# Engineering a nanobody against an MPN domain-containing protein

The target was an MPN domain-containing protein from Chloroflexota: MLIISKKTAEEIIKHARDDIPNECCGILAGTENLVRGHWRVSNAEASPYRYRMDPKEFLNVNYVVEENNWEILAFYHSHTKTEAYPSDTDVRLARLVDWPGAYYLLVSLMSPESPVIRGFCITDNGVDEITIEIR

The starting nanobody, numbered sequentially rather than by an antibody scheme, was: QVQLQESGGGLVQAGGSLRLSCAASGYAVSDLSVGWYRQAPGKEREFVAAILRRGTKFYADSVKGRFTISRDNAKNTVYLQMNSLKPEDTAVYYCAARRRGDDGTNYWGQGTQVTVSS

Co-folded model of the target and the binder:
Amino acid sequence: MLIISKKTAEEIIKHARDDIPNECCGILAGTENLVRGHWRVSNAEASPYRYRMDPKEFLNVNYVVEENNWEILAFYHSHTKTEAYPSDTDVRLARLVDWPGAYYLLVSLMSPESPVIRGFCITDNGVDEITIEIR
Amino acid sequence: QVQLQESGGGLVQAGGSLRLSCAASGYAVSDLSVGWYRQAPGKEREFVAAILRRGTKFYADSVKGRFTISRDNAKNTVYLQMNSLKPEDTAVYYCAARRRGDDGTNYWGQGTQVTVSS
């Protein structure tokens, strides 16, 4: 389970909309299952079909997370034309990142007026959907 | 308080390899986030690679697949293995460390020159 504020959920959706036609990406961090901070990260692919977080920005987020004694709780990215479910490419990349304990959030703009956020645990054993609680 | 000493730089032909060392003293390297940066003449200092306290590794796009960062806690040292070197890798290489709870302050080494001839 992951807990995010209404403001954080709104900001993630706004980020996804702001970056159209490209996929956006970002990071959620906090303590246990409660998100306390979020960051937009540049998509180094600049692509409507896939994403890769800018490595320098990703490193800098890690420094801030360490300074606050937080953990990265989730990575997020958007799908501009497909459902909020990880693609085969997303699963492969998540396994390469191999960030224990982190979830993967998808924001779908397939129905632009009704954005969807879903969260997943991605391991070598498969993809399992998690509960997201918006407060 | 944290002191860093780089070594292993030198002159190498393109396609060659070097291993840089960053020996830490005054603090256990396992409690540091350690990065490598480089500065070519007339250019800004740029990020090369980092290893965080939890062991996560980061690489700049220009070096990914060619450089490997690693840590040896017994020797209190961080290494940068540089393979398939190119003339564009010519720079002074610096290691920098950050302690948990510091206000983002880096502790810098003195730098080691790497020169890649074509």

Every structure and binding outcome described here was predicted by computation, and none was measured.

Trial 1. The swap p.Arg98Tyr replaced a binder CDR3 arginine that lay against target Tyr63 and formed a salt bridge with target Glu67. With this swap, predicted binding suffered, and the starting design remained the template, the best design so far. The variant could not be placed reliably on the target. Tyrosine lacks the positive charge to pair with glutamate, which may explain the loss.

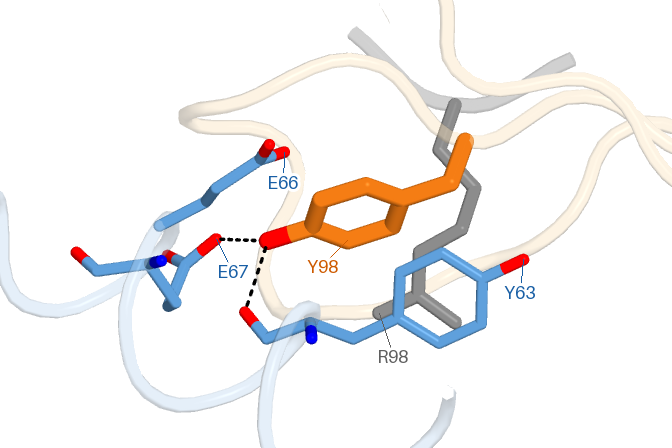
The swap p.Arg98Tyr is shown with the old side chain in gray, the new one in orange, and target Tyr63, Glu66 and Glu67 in blue. These views use one predicted model apiece and draw its polar contacts as dashes; a bond that most other predictions lack is treated as absent in the text.

Trial 2. The pair p.Arg54Lys/p.Arg98Tyr repeated that swap and also changed binder Arg54, the CDR2 salt-bridge partner of target Glu71. Together they made modelled binding weaker than the template's. Again no dependable pose emerged. Since p.Arg98Tyr had been unfavorable alone, the result said little about the lysine.

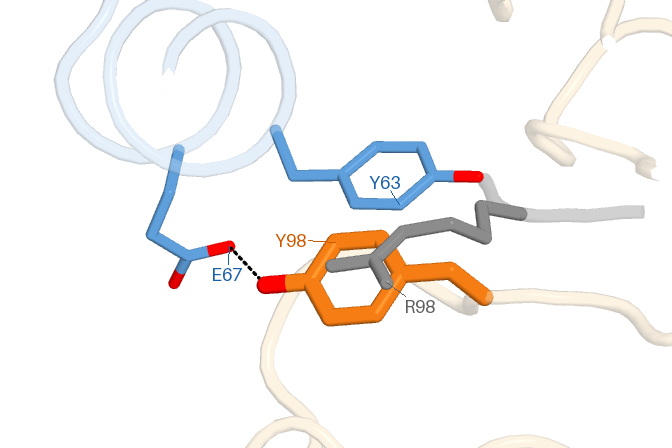
The p.Arg98Tyr swap of this pair is shown beside target Tyr63 and Glu67.

Trial 3. In p.Phe58Trp/p.Asp102Asn, the first swap altered binder Phe58, which nestled among target Phe58, Leu59, Asn62 and Trp99. The second altered a CDR3 aspartate that only grazed target Glu67. The predictions pointed to a large loss in affinity, and the template stood. No trustworthy contacts could be assigned. Tryptophan was plausibly too bulky for this mostly hydrophobic patch, although neither swap was tested alone.

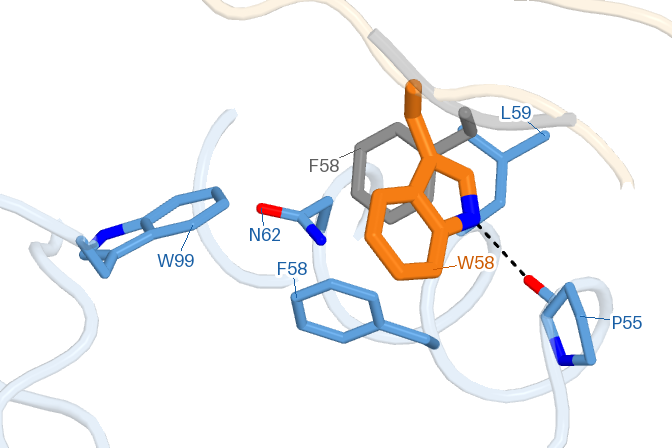
The swap p.Phe58Trp is shown among target Pro55, Phe58, Leu59, Asn62 and Trp99.

Trial 4. The swaps p.Leu52Tyr/p.Arg53Lys changed neighbors in the binder's CDR2: Leu52 rested on target Asn62, and Arg53 formed a salt bridge with target Glu66. They sent computed binding far below that of the template. The variant's placement was uncertain. Lysine preserved the charge, so crowding by tyrosine or the loss of arginine's reach and hydrogen bonding might have been responsible.

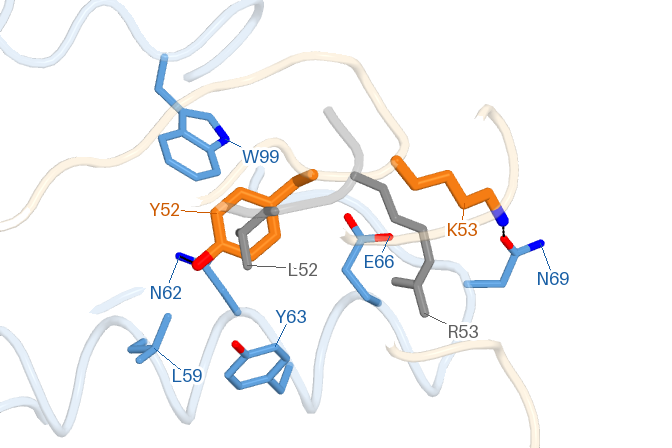
The swaps p.Leu52Tyr/p.Arg53Lys are shown with target residues including Asn62, Glu66 and Trp99.

Trial 5. In the binder's CDR3, p.Asp103Phe/p.Gly104Asn replaced an aspartate that brushed target Glu67 and a glycine whose backbone hydrogen-bonded to it. With these swaps, the template was predicted to be roughly matched as a binder, and it was retained. Phe103 packed against target Glu67, while Asn104 made no lasting contact. Target Glu66 gained contacts with binder Leu52 and Arg54 but lost its hydrogen bond to binder Ser33. Gains and losses apparently cancelled.

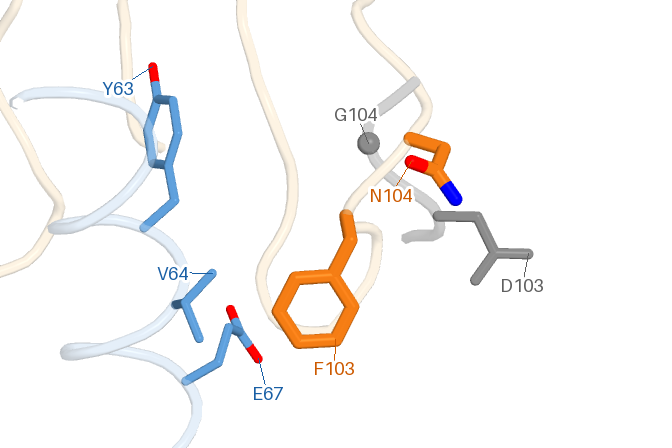
The swaps p.Asp103Phe/p.Gly104Asn are shown near target Tyr63, Val64 and Glu67, with the old binder laid onto the new pose.

Trial 6. The pair p.Ser33Pro/p.Thr56Asn replaced a CDR1 serine hydrogen-bonded to target Glu66 and a CDR2 threonine lying against target Trp99. Predicted binding improved, and this variant became the template. Pro33 packed against target Tyr63, and Asn56 stayed on Trp99. Binder Leu52 and Arg53 made new contacts with target Glu66, although binder Arg100 lost a hydrogen bond to target Asn69. Proline's compact, nonpolar ring may have suited the aromatic surface, but the credit could not be divided between the swaps.

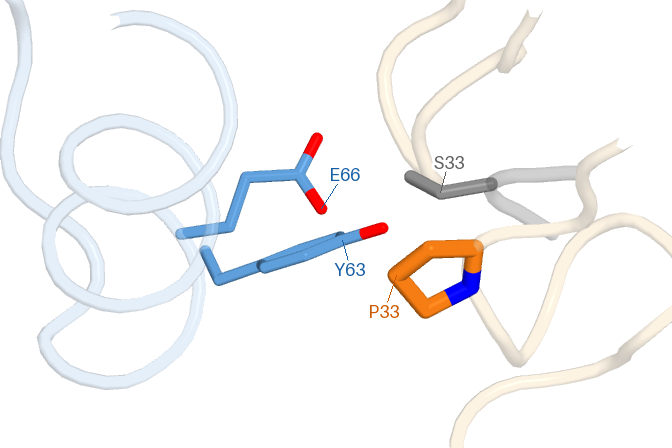
The swap p.Ser33Pro is shown beside target Tyr63 and Glu66.

Trial 7. The swap p.Ala50Arg changed a small CDR2 residue that sat against target Leu59. It made predicted binding much weaker and was dropped. No convincing complex was obtained. A long, charged side chain probably could not fit where a methyl group had met a hydrophobic part of the target helix.

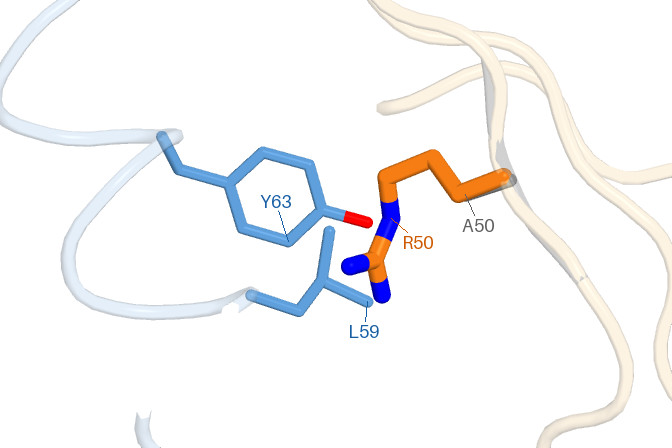
The swap p.Ala50Arg is shown near target Leu59 and Tyr63, with the variant laid onto the template's pose.

Trial 8. The swap p.Arg98Lys returned to binder Arg98, which in the current template leaned on target Tyr63. The computed result was a loss in affinity, so arginine stayed. Lysine touched the same tyrosine, and the contacts did not explain the difference. Since both tyrosine and lysine had fallen short here, arginine's combination of charge and a flat guanidinium group may have mattered.

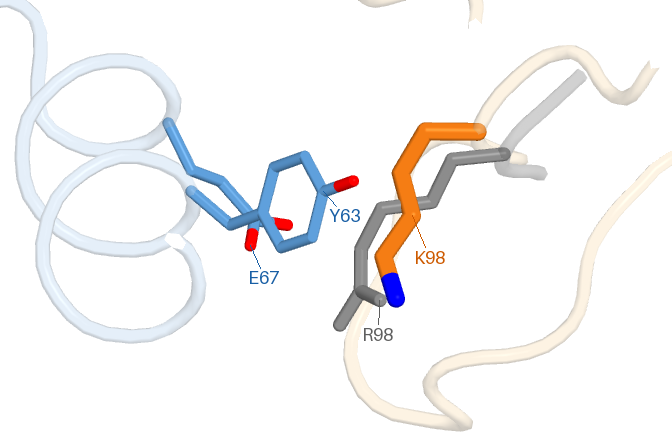
The swap p.Arg98Lys is shown with target Tyr63 and Glu67.

Trial 9. The swap p.Arg54Val replaced a binder arginine that formed a salt bridge with target Glu71 and a hydrogen bond to the backbone of target Trp70. It also met target Glu66 through packing and its own backbone. Modelled binding went down relative to the template. Valine merely skimmed Glu66, presumably being too short and nonpolar to maintain that network. A regained salt bridge between binder Arg98 and target Glu67 did not compensate.

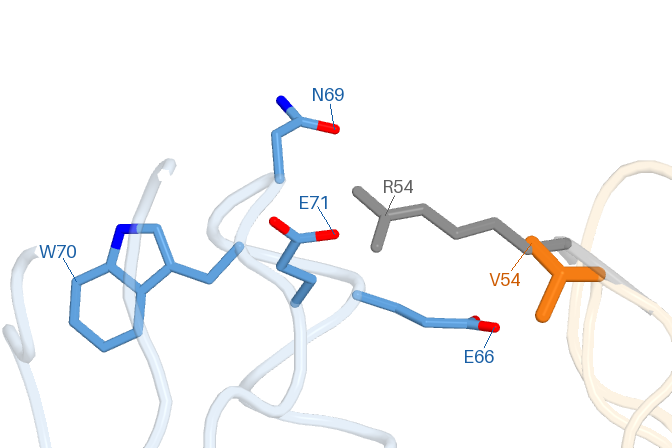
The swap p.Arg54Val is shown with target Glu66, Asn69, Trp70 and Glu71.

Trial 10. The swap p.Pro33Leu exchanged the CDR1 proline resting on target Tyr63. Against this variant, the template was predicted to remain the better binder. Leucine still reached Tyr63, but the nanobody shifted. Binder Leu52 and Arg53 lost contacts with target Glu66, while new ones formed with target Tyr63 and Trp99. The larger, more flexible residue may have seated the loop less well.

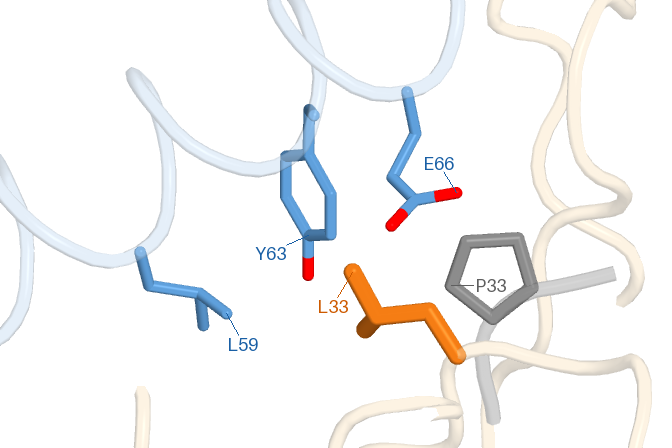
The swap p.Pro33Leu is shown with target Leu59, Tyr63 and Glu66.

Trial 11. The CDR2 pair p.Arg54Tyr/p.Tyr59Val replaced the arginine linked to target Glu66, Trp70 and Glu71, along with a tyrosine that scarcely reached target Pro55. Predicted binding suffered badly, leaving the template in place. The variant had no reliable pose. Losing the arginine's polar contacts was a likely cause, as in trial 9, though the second swap could have contributed.

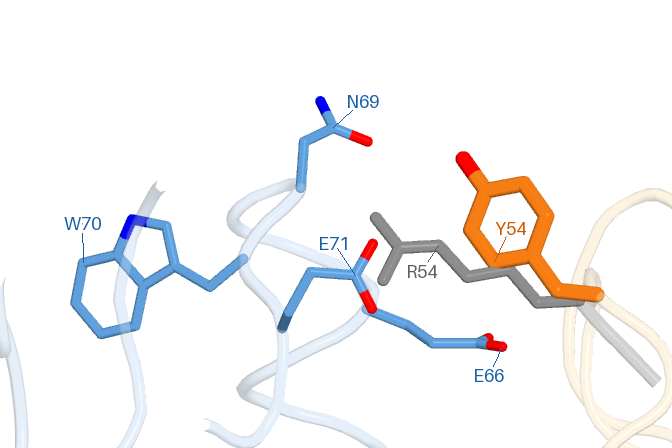
The swap p.Arg54Tyr is shown near target Glu66, Asn69, Trp70 and Glu71, with the variant laid onto the template's pose.

Trial 12. The swap p.Phe58Leu changed the binder's CDR2 ring that lay among target Phe58, Leu59, Asn62 and Trp99. It made predicted binding much stronger and was carried into the template. Leucine touched only target Phe58 and Leu59, and the nanobody settled into a different position. Binder Pro33 now reached target Leu59, and framework Phe47 reached target Pro55 and Lys56, although some contacts with target Glu66 were lost. A smaller hydrophobic residue probably let the surrounding surfaces fit more closely, a reading consistent with the tryptophan result in trial 3.

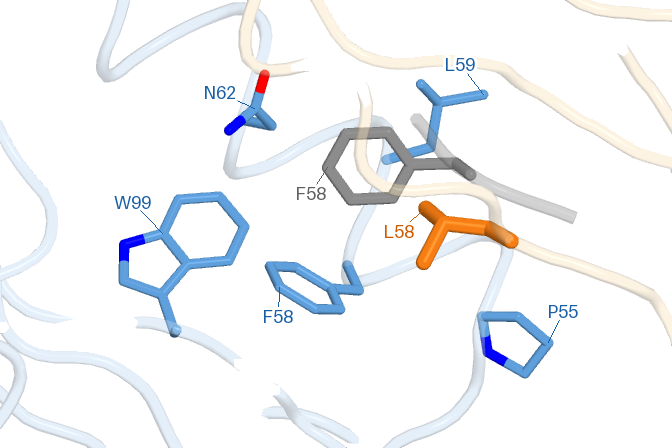
The swap p.Phe58Leu is shown among target Pro55, Phe58, Leu59, Asn62 and Trp99.

Trial 13. The pair p.Leu32Ile/p.Leu58Gln altered a CDR1 leucine in faint contact with target Glu66 and the new leucine on target Phe58 and Leu59. The model indicated a large loss in affinity, and both leucines were kept. Ile32 made no steady contact, whereas Gln58 retained the packing partners and added a hydrogen bond to target Asn62. However, the pose moved, and the contacts gained in trial 12 disappeared. A polar amide may have suited the hydrophobic patch poorly despite its hydrogen bond, though its effect was not isolated.

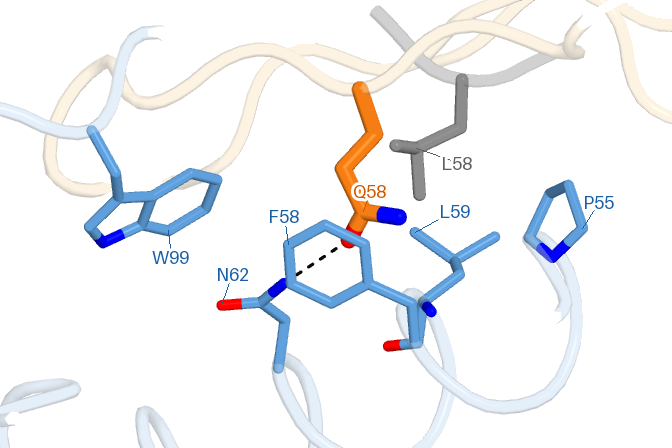
The swap p.Leu58Gln is shown among target Pro55, Phe58, Leu59, Asn62 and Trp99.

Trial 14. The swaps p.Leu52Phe/p.Arg54Met changed two CDR2 residues that now lay against target Trp99, with Leu52 also touching target Asn62. They brought computed binding below the template's. Phe52 additionally reached target Leu59 and Glu66, and Met54 rested on target Glu71. The binder shifted, gaining contacts with target Tyr63 and Glu66 but again surrendering those won in trial 12. Either the added bulk or the lost charge could have disturbed the fit.

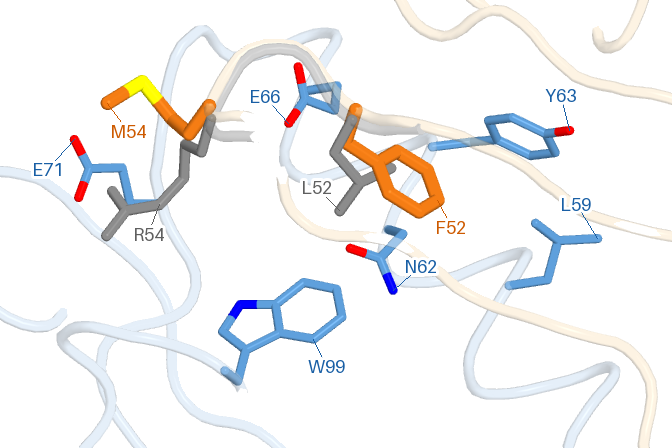
The swaps p.Leu52Phe/p.Arg54Met are shown near target Leu59, Asn62, Glu66, Glu71 and Trp99, with the old binder laid onto the new pose.

Trial 15. The pair p.Tyr59Asn/p.Asn106Phe replaced the CDR2 tyrosine that grazed target Pro55 and a CDR3 asparagine with no persistent target contact. With these swaps, the template was predicted to be outperformed, and the variant took its place. Asn59 remained at the fringe, while Phe106 packed against target Tyr63. Target Glu66 gained packing from binder Leu32 and a salt bridge from binder Arg100. The new aromatic contact offered a plausible explanation, but the swaps were not tested separately.

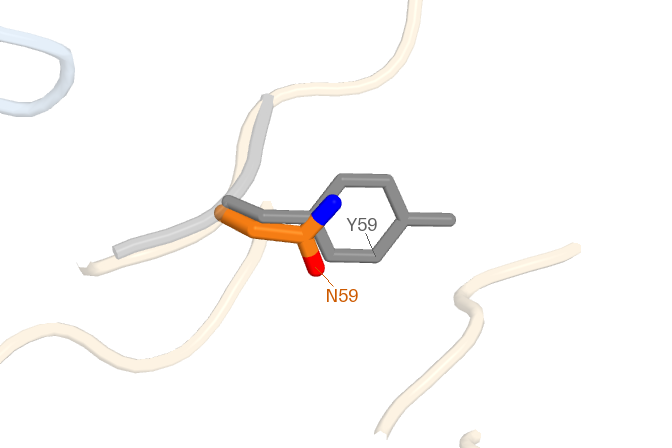
The swap p.Tyr59Asn is shown with no target residue close enough to be drawn.

Trial 16. The pair p.Arg53His/p.Phe106Val changed binder Arg53, which formed salt bridges with target Glu66 and Glu71, and the phenylalanine on target Tyr63. Predicted binding suffered, and the template was kept. His53 lay against Glu66 without either salt bridge, Val106 lost steady contact with the target, and binder Arg98 lost its bridge to target Glu67. Reduced charge pairing and lost aromatic packing could each have contributed.

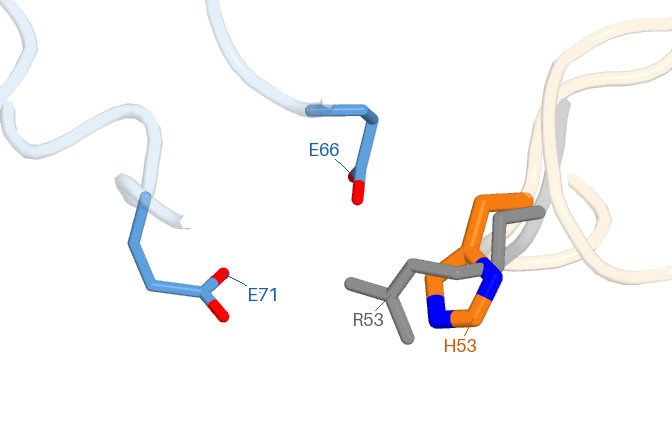
The swap p.Arg53His is shown with target Glu66 and Glu71.

The best design came from trial 15 and carried p.Ser33Pro/p.Thr56Asn/p.Phe58Leu/p.Tyr59Asn/p.Asn106Phe. Its interface was modelled with confidence, and it was predicted to bind far better than the starting nanobody.

Its sequence was: QVQLQESGGGLVQAGGSLRLSCAASGYAVSDLPVGWYRQAPGKEREFVAAILRRGNKLNADSVKGRFTISRDNAKNTVYLQMNSLKPEDTAVYYCAARRRGDDGTFYWGQGTQVTVSS

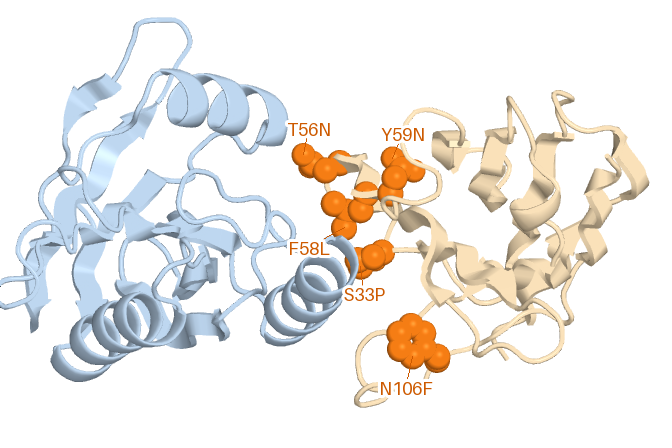
The whole final complex is shown with the target in pale blue, the binder in pale orange, and the side chains that differ from the start as orange spheres.

For this target, the predictions favored compact, nonpolar side chains around the helix bearing target Phe58, Leu59 and Tyr63. Binder Pro33, Ala50 and Leu58 gathered on target Leu59 alongside framework Phe47, while binder Pro33, Arg98 and the aromatic Phe106 covered target Tyr63. Nearby, binder Leu52, Arg54 and Asn56 lay against target Trp99, with Asn56 also hydrogen-bonding to the backbone of target Val97 and Asp98.

Around this core, the predictions favored arginines facing the target's acidic residues. Binder Arg53, Arg54, Arg98 and Arg100 between them engaged target Glu66, Glu67 and Glu71, and single swaps supported arginine at positions 54 and 98. Binder Asp61 added a salt bridge to target Arg52.

The predictions disfavored replacing Arg54 or Arg98, even with lysine at 98, as well as placing a long, charged residue at binder position 50 or leucine at 33. Paired swaps also cautioned, less directly, against aromatic residues at 52, replacing Arg53, and a larger or polar residue at 58. Extra contacts at one side chain were a poor guide when the rest of the nanobody shifted with them.